Tuning a nanobody against a catfish chemokine domain

The surface this nanobody covers is mostly helical, with hydrophobic patches set among charged side chains and some loop residues alongside. It belongs to a chemokine interleukin-8-like domain-containing protein from Siluroidei. All structures and effects on binding described here are computed predictions, not laboratory measurements.

Target: MLRKLKNTDATMSNAVAALLVFTALLWNNAQAFSNNAADCCLTTTDTFVPRRIVESYIIQTIESGCPIPATVFITKRNRKLCSPPANDLRYPWVMKLIEYMDNRNSKSKGAQ

Starting nanobody: QVQLQESGGGLVQPGGSLRLSCAASGSISDLSLMGWYRQAPGKQREPVAISPTRRPPLYAEPVKGRFTISRDNAQNKVYLQMNSLKPEDTAVYYCWLLNDDEEEPSWGQGTQVTVSS

Predicted starting complex, target first:
Amino acid sequence: MLRKLKNTDATMSNAVAALLVFTALLWNNAQAFSNNAADCCLTTTDTFVPRRIVESYIIQTIESGCPIPATVFITKRNRKLCSPPANDLRYPWVMKLIEYMDNRNSKSKGAQ
Amino acid sequence: QVQLQESGGGLVQPGGSLRLSCAASGSISDLSLMGWYRQAPGKQREPVAISPTRRPPLYAEPVKGRFTISRDNAQNKVYLQMNSLKPEDTAVYYCWLLNDDEEEPSWGQGTQVTVSS
């Protein structure tokens, strides 16, 4: 009887600990995913973006949970610029800027 | 300052094929875009295909599956293989190049493509 109660308590304690770990993992994943989704561009502008002001970019897609496709340029002052998607043939400068930044980042890594 | 020379245009029957070529010379950046525009009589110039240096090419919807752009980066040449040609493909085809930090492309003089029975 006493050994069975200890085993039951240990089993319940392990299940509670596992549930707490799973819920904590779900919360961390949900907050990370929610923060990314909340930052979607809702519209784009066709204003040319000079390469000297851009630090990084994010490709926004419908498949990743955003309402429209877009190219999100992040400036050196940490501002978001909502530009057309890279496959929009009307705005080839977007793809050009993406290639510039990929090459710049490659050179930084390739120096190893 | 970039110079562009197109070749390979001509007259072809519907369903036929043509291969356009463009040679670029002058001050060309390492990460230029090259591609093709076309202009039919009485219409505005429209994009056909764009070849980035390191990313897959992009195509206008009317030509997807029929046209293939390819690029020789070492020689600064771009090609347009045009298959299953239709009368609505009749136009002057312009090679263009957009250098790295430029807003305005350079244009070739164009080559005529005519698709007619």

Numbering is sequential along each chain, with no antibody scheme applied. Every swap is in the nanobody, and each design is built on the running best and compared with it.

The first design is L58D in CDR2, where leucine rests against target loop residues Asn87 and Leu89. It is inferior by the score. Aspartate reaches the same residues, and nanobody Ile50 adds a contact with target Met95, but a charge probably makes a poor neighbour for Leu89.

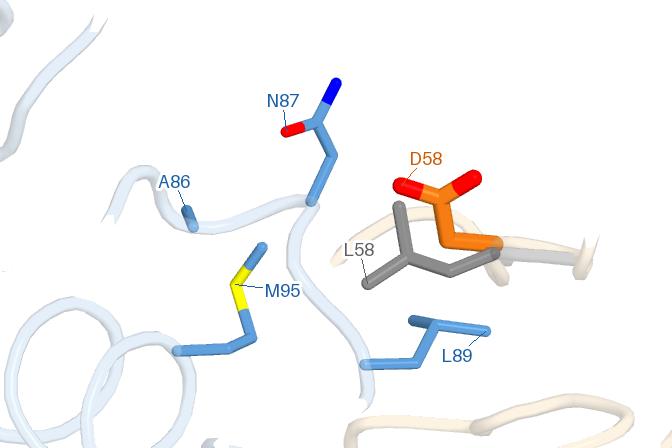
L58D near target Asn87, Leu89 and Met95, with the old side chain gray, the new one orange and target residues blue. Here and below, any dashes link polar atoms that lie close in one sampled model; the text goes by what most predictions agree on, which may be fewer bonds.

Next comes L33R, replacing a CDR1 leucine that lies against target Pro92 and Lys96. By the score this is far inferior, and the model cannot place the nanobody with confidence. A long, positive side chain likely fits badly in a hydrophobic spot beside a lysine.

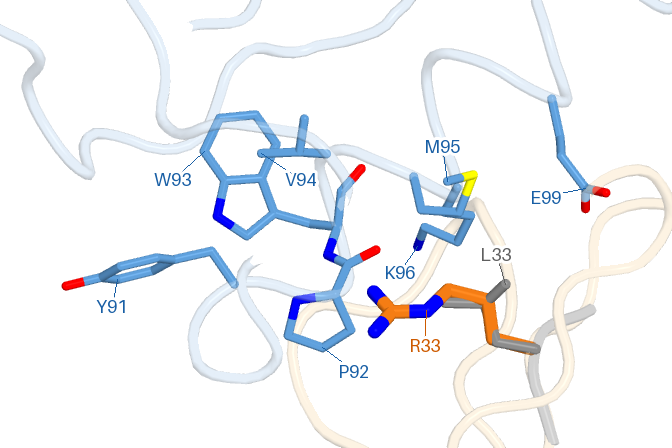
L33R overlaid on the earlier pose, near target Pro92, Met95 and Lys96.

Y59F removes the hydroxyl from a CDR2 tyrosine that only grazes target Leu89. The score is essentially unchanged. Phenylalanine is just as peripheral, so the hydroxyl seems to contribute little.

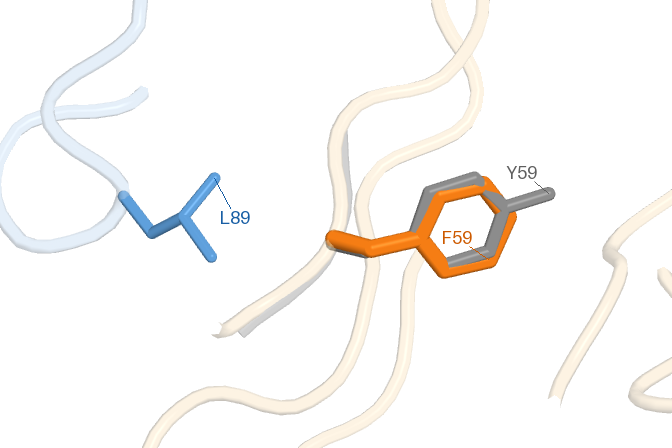
Y59F beside target Leu89.

L31V shortens a CDR1 leucine that touches target Glu99 and Asn103. This design is superior by the score and becomes the running best. Valine keeps both contacts and adds target Tyr100, perhaps because a compact, branched side chain settles more easily against the helix.

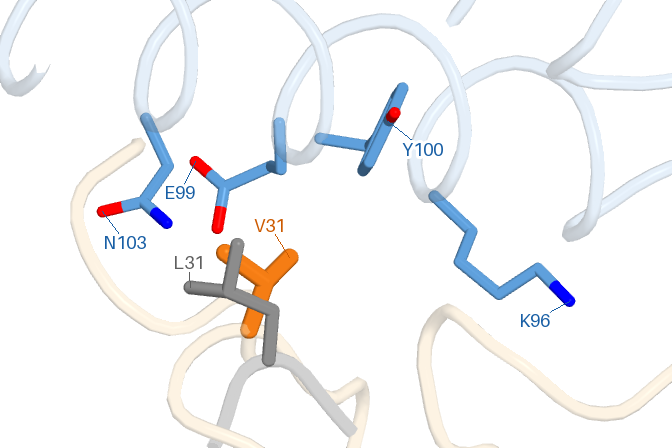
L31V with target Glu99, Tyr100 and Asn103.

P52D/D100N/E103Y changes three positions together. In CDR2, Pro52 sits against target Met95 and Glu99; in CDR3, Asp100 forms a salt bridge with target Arg51, and Glu103 touches target Phe48. The combination is far inferior by the score, with no reliable pose. Putting an acid beside Glu99 and neutralizing the partner of Arg51 are both plausible causes, but the swaps cannot be separated.

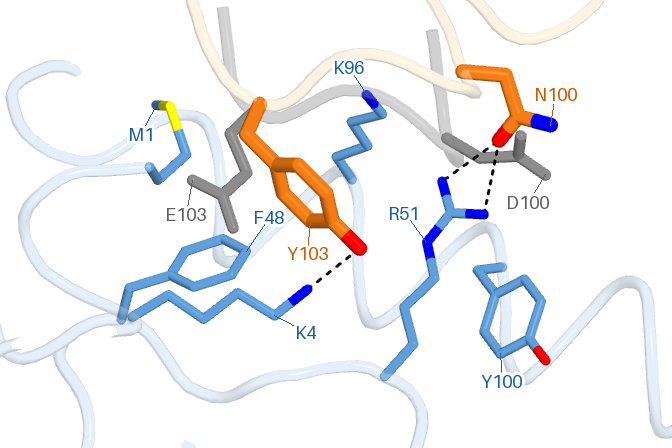
E103Y and D100N with target Phe48, Arg51, Lys96 and Tyr100.

V31T puts a hydroxyl in place of one methyl on the valine that meets target Glu99, Tyr100 and Asn103. The score stays about level, and valine is kept. Threonine makes the same contacts, suggesting that shape matters more here than strict hydrophobicity.

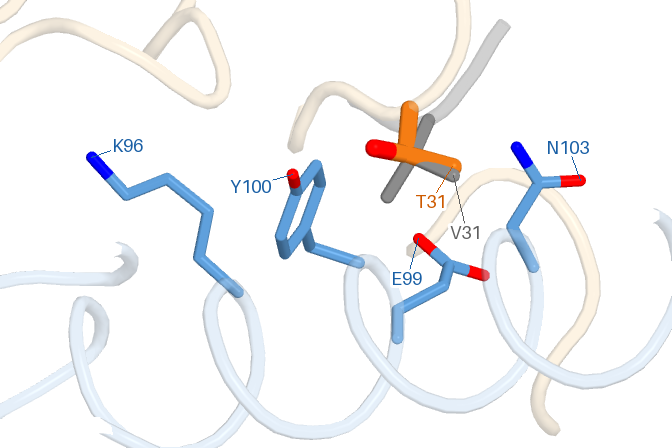
V31T with target Glu99, Tyr100 and Asn103.

P52E/L58I/E103F alters the proline on target Met95 and Glu99, the leucine on target Asn87 and Leu89, and the glutamate on target Phe48. The score puts it far below the running best, and no dependable binding arrangement emerges. Charge repulsion at Glu99 is again a suspect, though either of the other swaps could contribute.

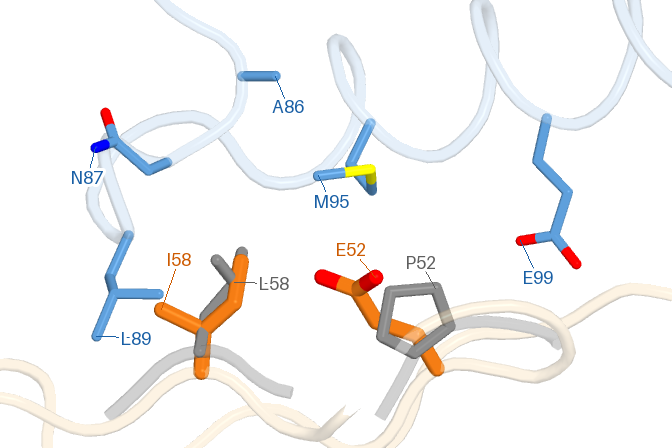
L58I and P52E with target Asn87, Leu89, Met95 and Glu99.

D30Y replaces a CDR1 aspartate that in the running best forms a salt bridge with target Lys107. It comes out about even by the score. Tyrosine leans on target Asn103 instead, so either the new contact offsets the lost bridge or neither matters much.

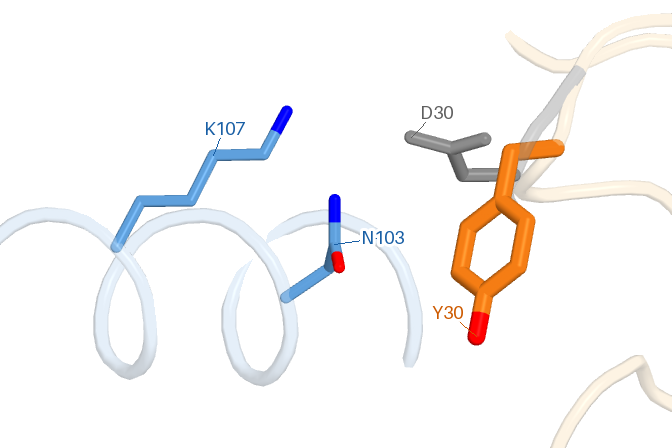
D30Y with target Asn103 and Lys107.

D101W puts a large aromatic ring in CDR3, where aspartate lies against target Arg51. The score hardly moves. Tryptophan only brushes the arginine, which suggests this position has room to spare and little to grip.

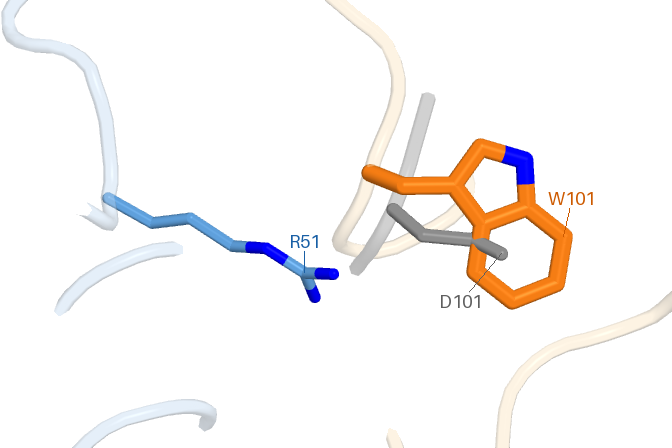
D101W beside target Arg51.

R54L changes a CDR2 arginine that touches and hydrogen-bonds to target Asn103 and makes a backbone hydrogen bond with target Glu99. The result is superior by the score, and Leu54 is carried forward. The backbone bond survives, and leucine lies across target Glu99, Asp102 and Asn103. Even polar residues offer carbon surfaces, and covering them may be worth more than a flexible arginine's hydrogen bond. The gain comes despite losses elsewhere: nanobody Val31 leaves target Tyr100, Arg55 loses its packing against Glu99, and Asn99 loses its backbone bond with target Lys96.

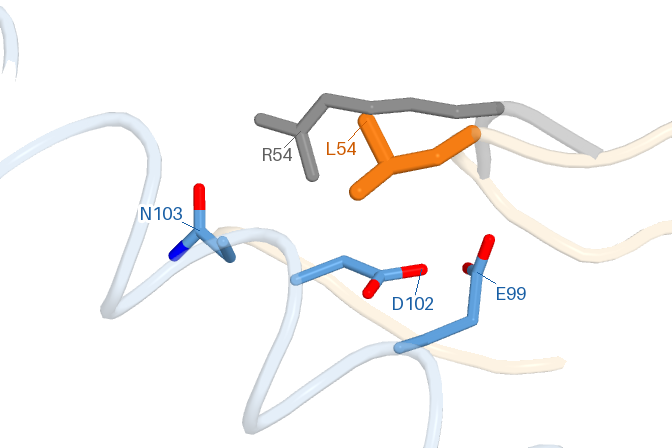
R54L with target Glu99, Asp102 and Asn103.

Next door, T53R replaces a threonine that makes a backbone hydrogen bond with target Glu99. By the score, it is inferior. Arginine keeps that bond but forms no salt bridge with the glutamate. Nanobody Asn99 regains its bond with target Lys96, while Asp100 loses contact with target Tyr100. These shifts do not clearly explain the drop; the small threonine may simply suit the loop better.

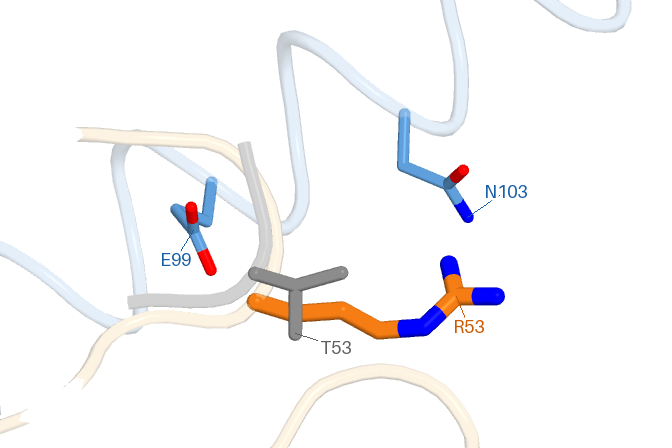
T53R with target Glu99 and Asn103.

D30E/R55H/E102S touches all three CDRs. Asp30 pairs with target Lys107, and Glu102 makes a backbone hydrogen bond with target Lys96. Arg55 rests on target Met95 and Ile98, hydrogen-bonds to Tyr57, makes a backbone bond with Glu99 and forms a salt bridge with Asp102. This design is superior by the score, and all three swaps enter the running best.

Glu30 and Ser102 preserve their predecessors' interactions. His55 gives up target Tyr57, Ile98 and the salt bridge, but keeps the backbone bond, lies against Met95, Glu99 and Asp102, and hydrogen-bonds to both acids. Nanobody Asp100 loses its contact with target Tyr100. A compact ring bonding to two carboxylates is an appealing explanation, but no design isolates it.

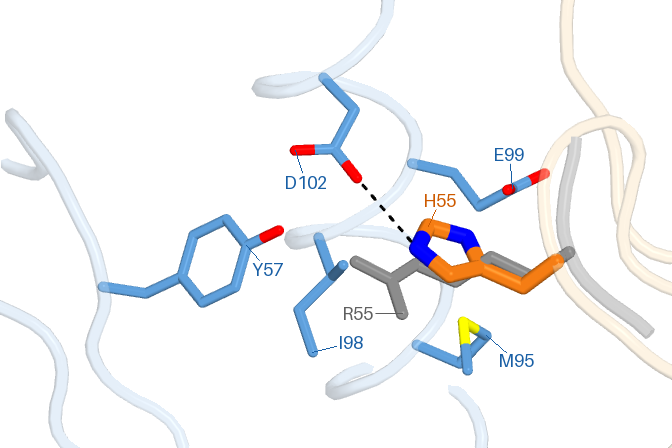
R55H with target Tyr57, Met95, Ile98, Glu99 and Asp102.

P52R changes only the proline that sits on target Met95 and Glu99. It proves far inferior by the score. Arginine touches the same residues, so the contacts do not account for this. Since a positive residue fares as badly as the earlier designs with acids here, charge alone is an unlikely explanation. Proline's small, rigid ring may hold CDR2 in the shape that fits the helix.

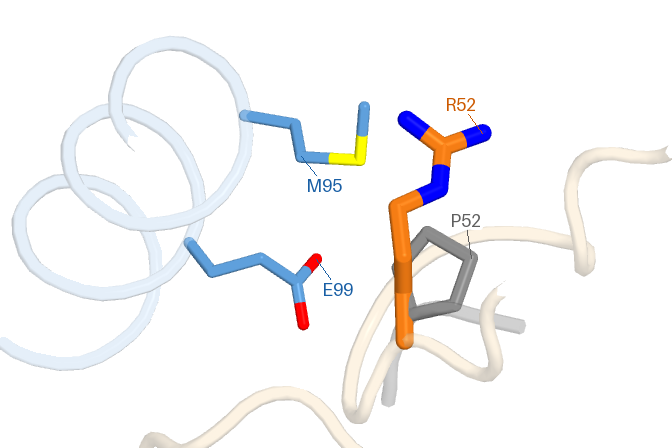
P52R with target Met95 and Glu99.

Y59R returns to the tyrosine at the fringe of target Leu89. The score shows no real difference. Arginine also scarcely reaches the leucine, consistent with an exposed position that accepts varied chemistry.

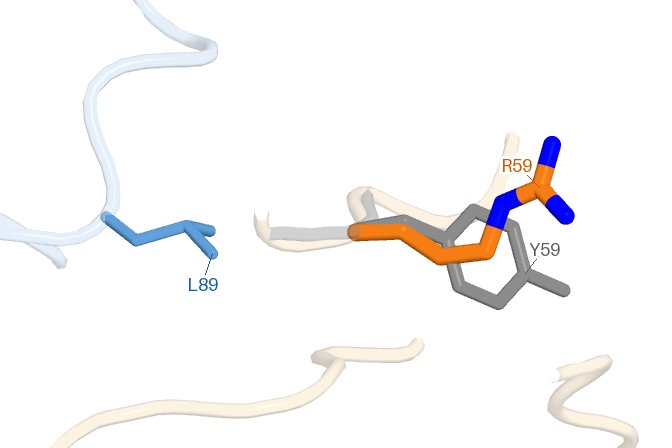
Y59R beside target Leu89.

S102A trims the CDR3 serine that makes a backbone hydrogen bond with target Lys96. The two designs are roughly tied by the score. Alanine keeps the bond, as expected if the nanobody's main chain does the work here.

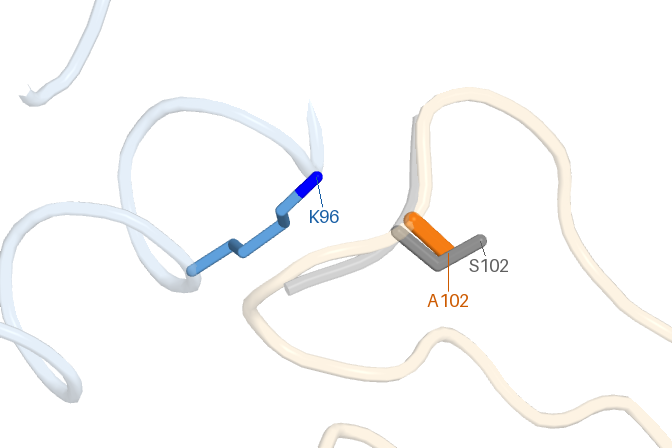
S102A beside target Lys96.

V31T is tried again, now that valine touches only target Glu99 and Asn103. The score is once more about the same. Threonine keeps both contacts, supporting the idea that either small, branched residue fits.

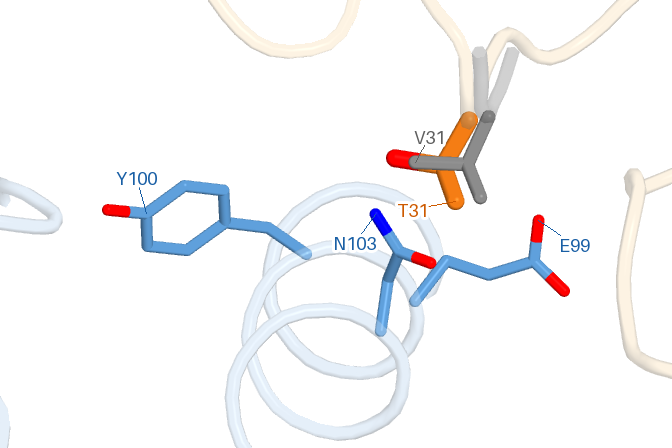
V31T with target Glu99, Tyr100 and Asn103.

P52S/L54Y/L58F reworks CDR2. Pro52 rests on target Met95 and Glu99, Leu54 covers target Glu99, Asp102 and Asn103, and Leu58 meets target Asn87 and Leu89. By the score, this design is far inferior.

It nevertheless makes new contacts. Ser52 hydrogen-bonds to target Glu99 while leaving Met95, Tyr54 reaches target Ser106 and hydrogen-bonds to Asn103, and Phe58 extends to target Ala86 and Met95. Elsewhere, nanobody Val31 and Asn99 regain earlier contacts, but His55 and Asp100 lose backbone bonds with target Glu99 and Arg51, respectively. Losing the proline fits the earlier pattern, although the larger rings may also disturb the fit. More contacts need not mean stronger predicted binding.

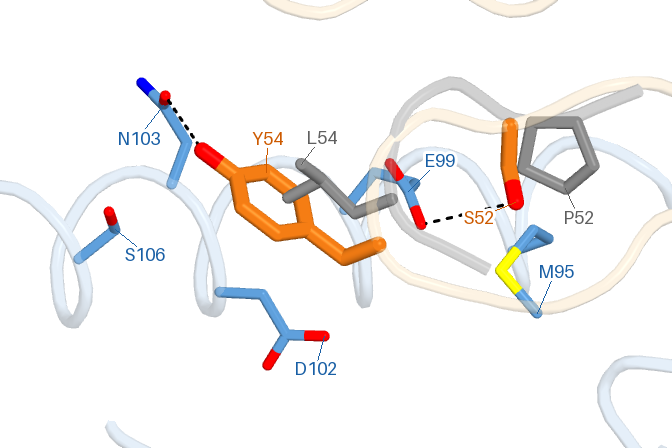
L54Y and P52S with target Met95, Glu99, Asp102, Asn103 and Ser106.

L98E puts an acid in CDR3, where leucine lies along target Lys96. The score is practically unchanged, so leucine stays. Glutamate keeps the contact and adds a salt bridge, and nanobody Asn99 regains its backbone bond with Lys96, but Leu33 loses contact with target Met95. The new charge pair may only just repay that loss and the cost of shedding water.

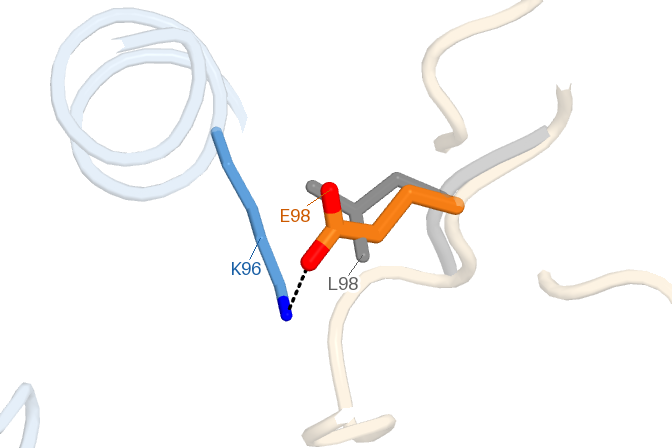
L98E beside target Lys96.

The best design overall carries D30E/L31V/R54L/R55H/E102S. It is far superior to the start by the score, and its interface is predicted with confidence.

Final nanobody: QVQLQESGGGLVQPGGSLRLSCAASGSISEVSLMGWYRQAPGKQREPVAISPTLHPPLYAEPVKGRFTISRDNAQNKVYLQMNSLKPEDTAVYYCWLLNDDSEEPSWGQGTQVTVSS

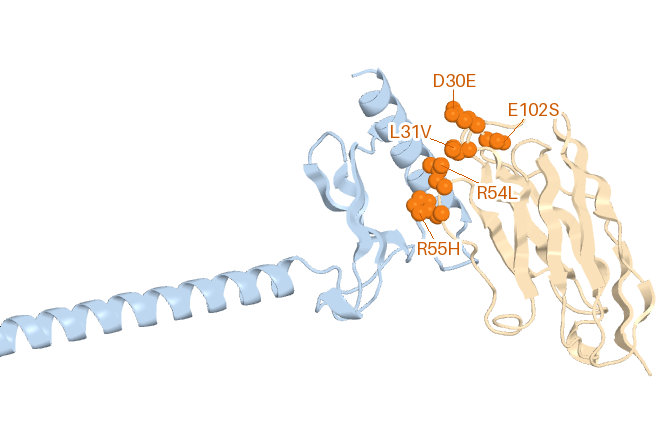
The final complex, with the target pale blue, the nanobody pale orange and side chains that differ from the start as orange spheres.

The predictions favor a binder that fits closely along the target helix from Pro92 to Asn103. Target Glu99 is the hub, making backbone hydrogen bonds with nanobody positions 53 to 55. In that loop, the favored residues are proline at 52, a small threonine at 53 and leucine at 54. Histidine at 55 bonds to target Glu99 and Asp102, although its benefit is seen only in combination. Position 31 suits a small, branched residue, either valine or threonine.

Hydrophobic contacts complete the modelled interface. Nanobody Leu33 covers target Pro92, Met95 and Lys96, with Trp96 also on Pro92, while Leu58 joins Pro47 and Ile50 around target Leu89. The predictions are more permissive at nanobody positions 30, 59, 98, 101 and 102, where the single swaps tried change little, even when a salt bridge is made or lost.

The predictions argue against replacing Pro52, putting arginine at 33 or 53, or putting aspartate at 58. On this target, they favor compact side chains that fit the helix over extra bulk or charge.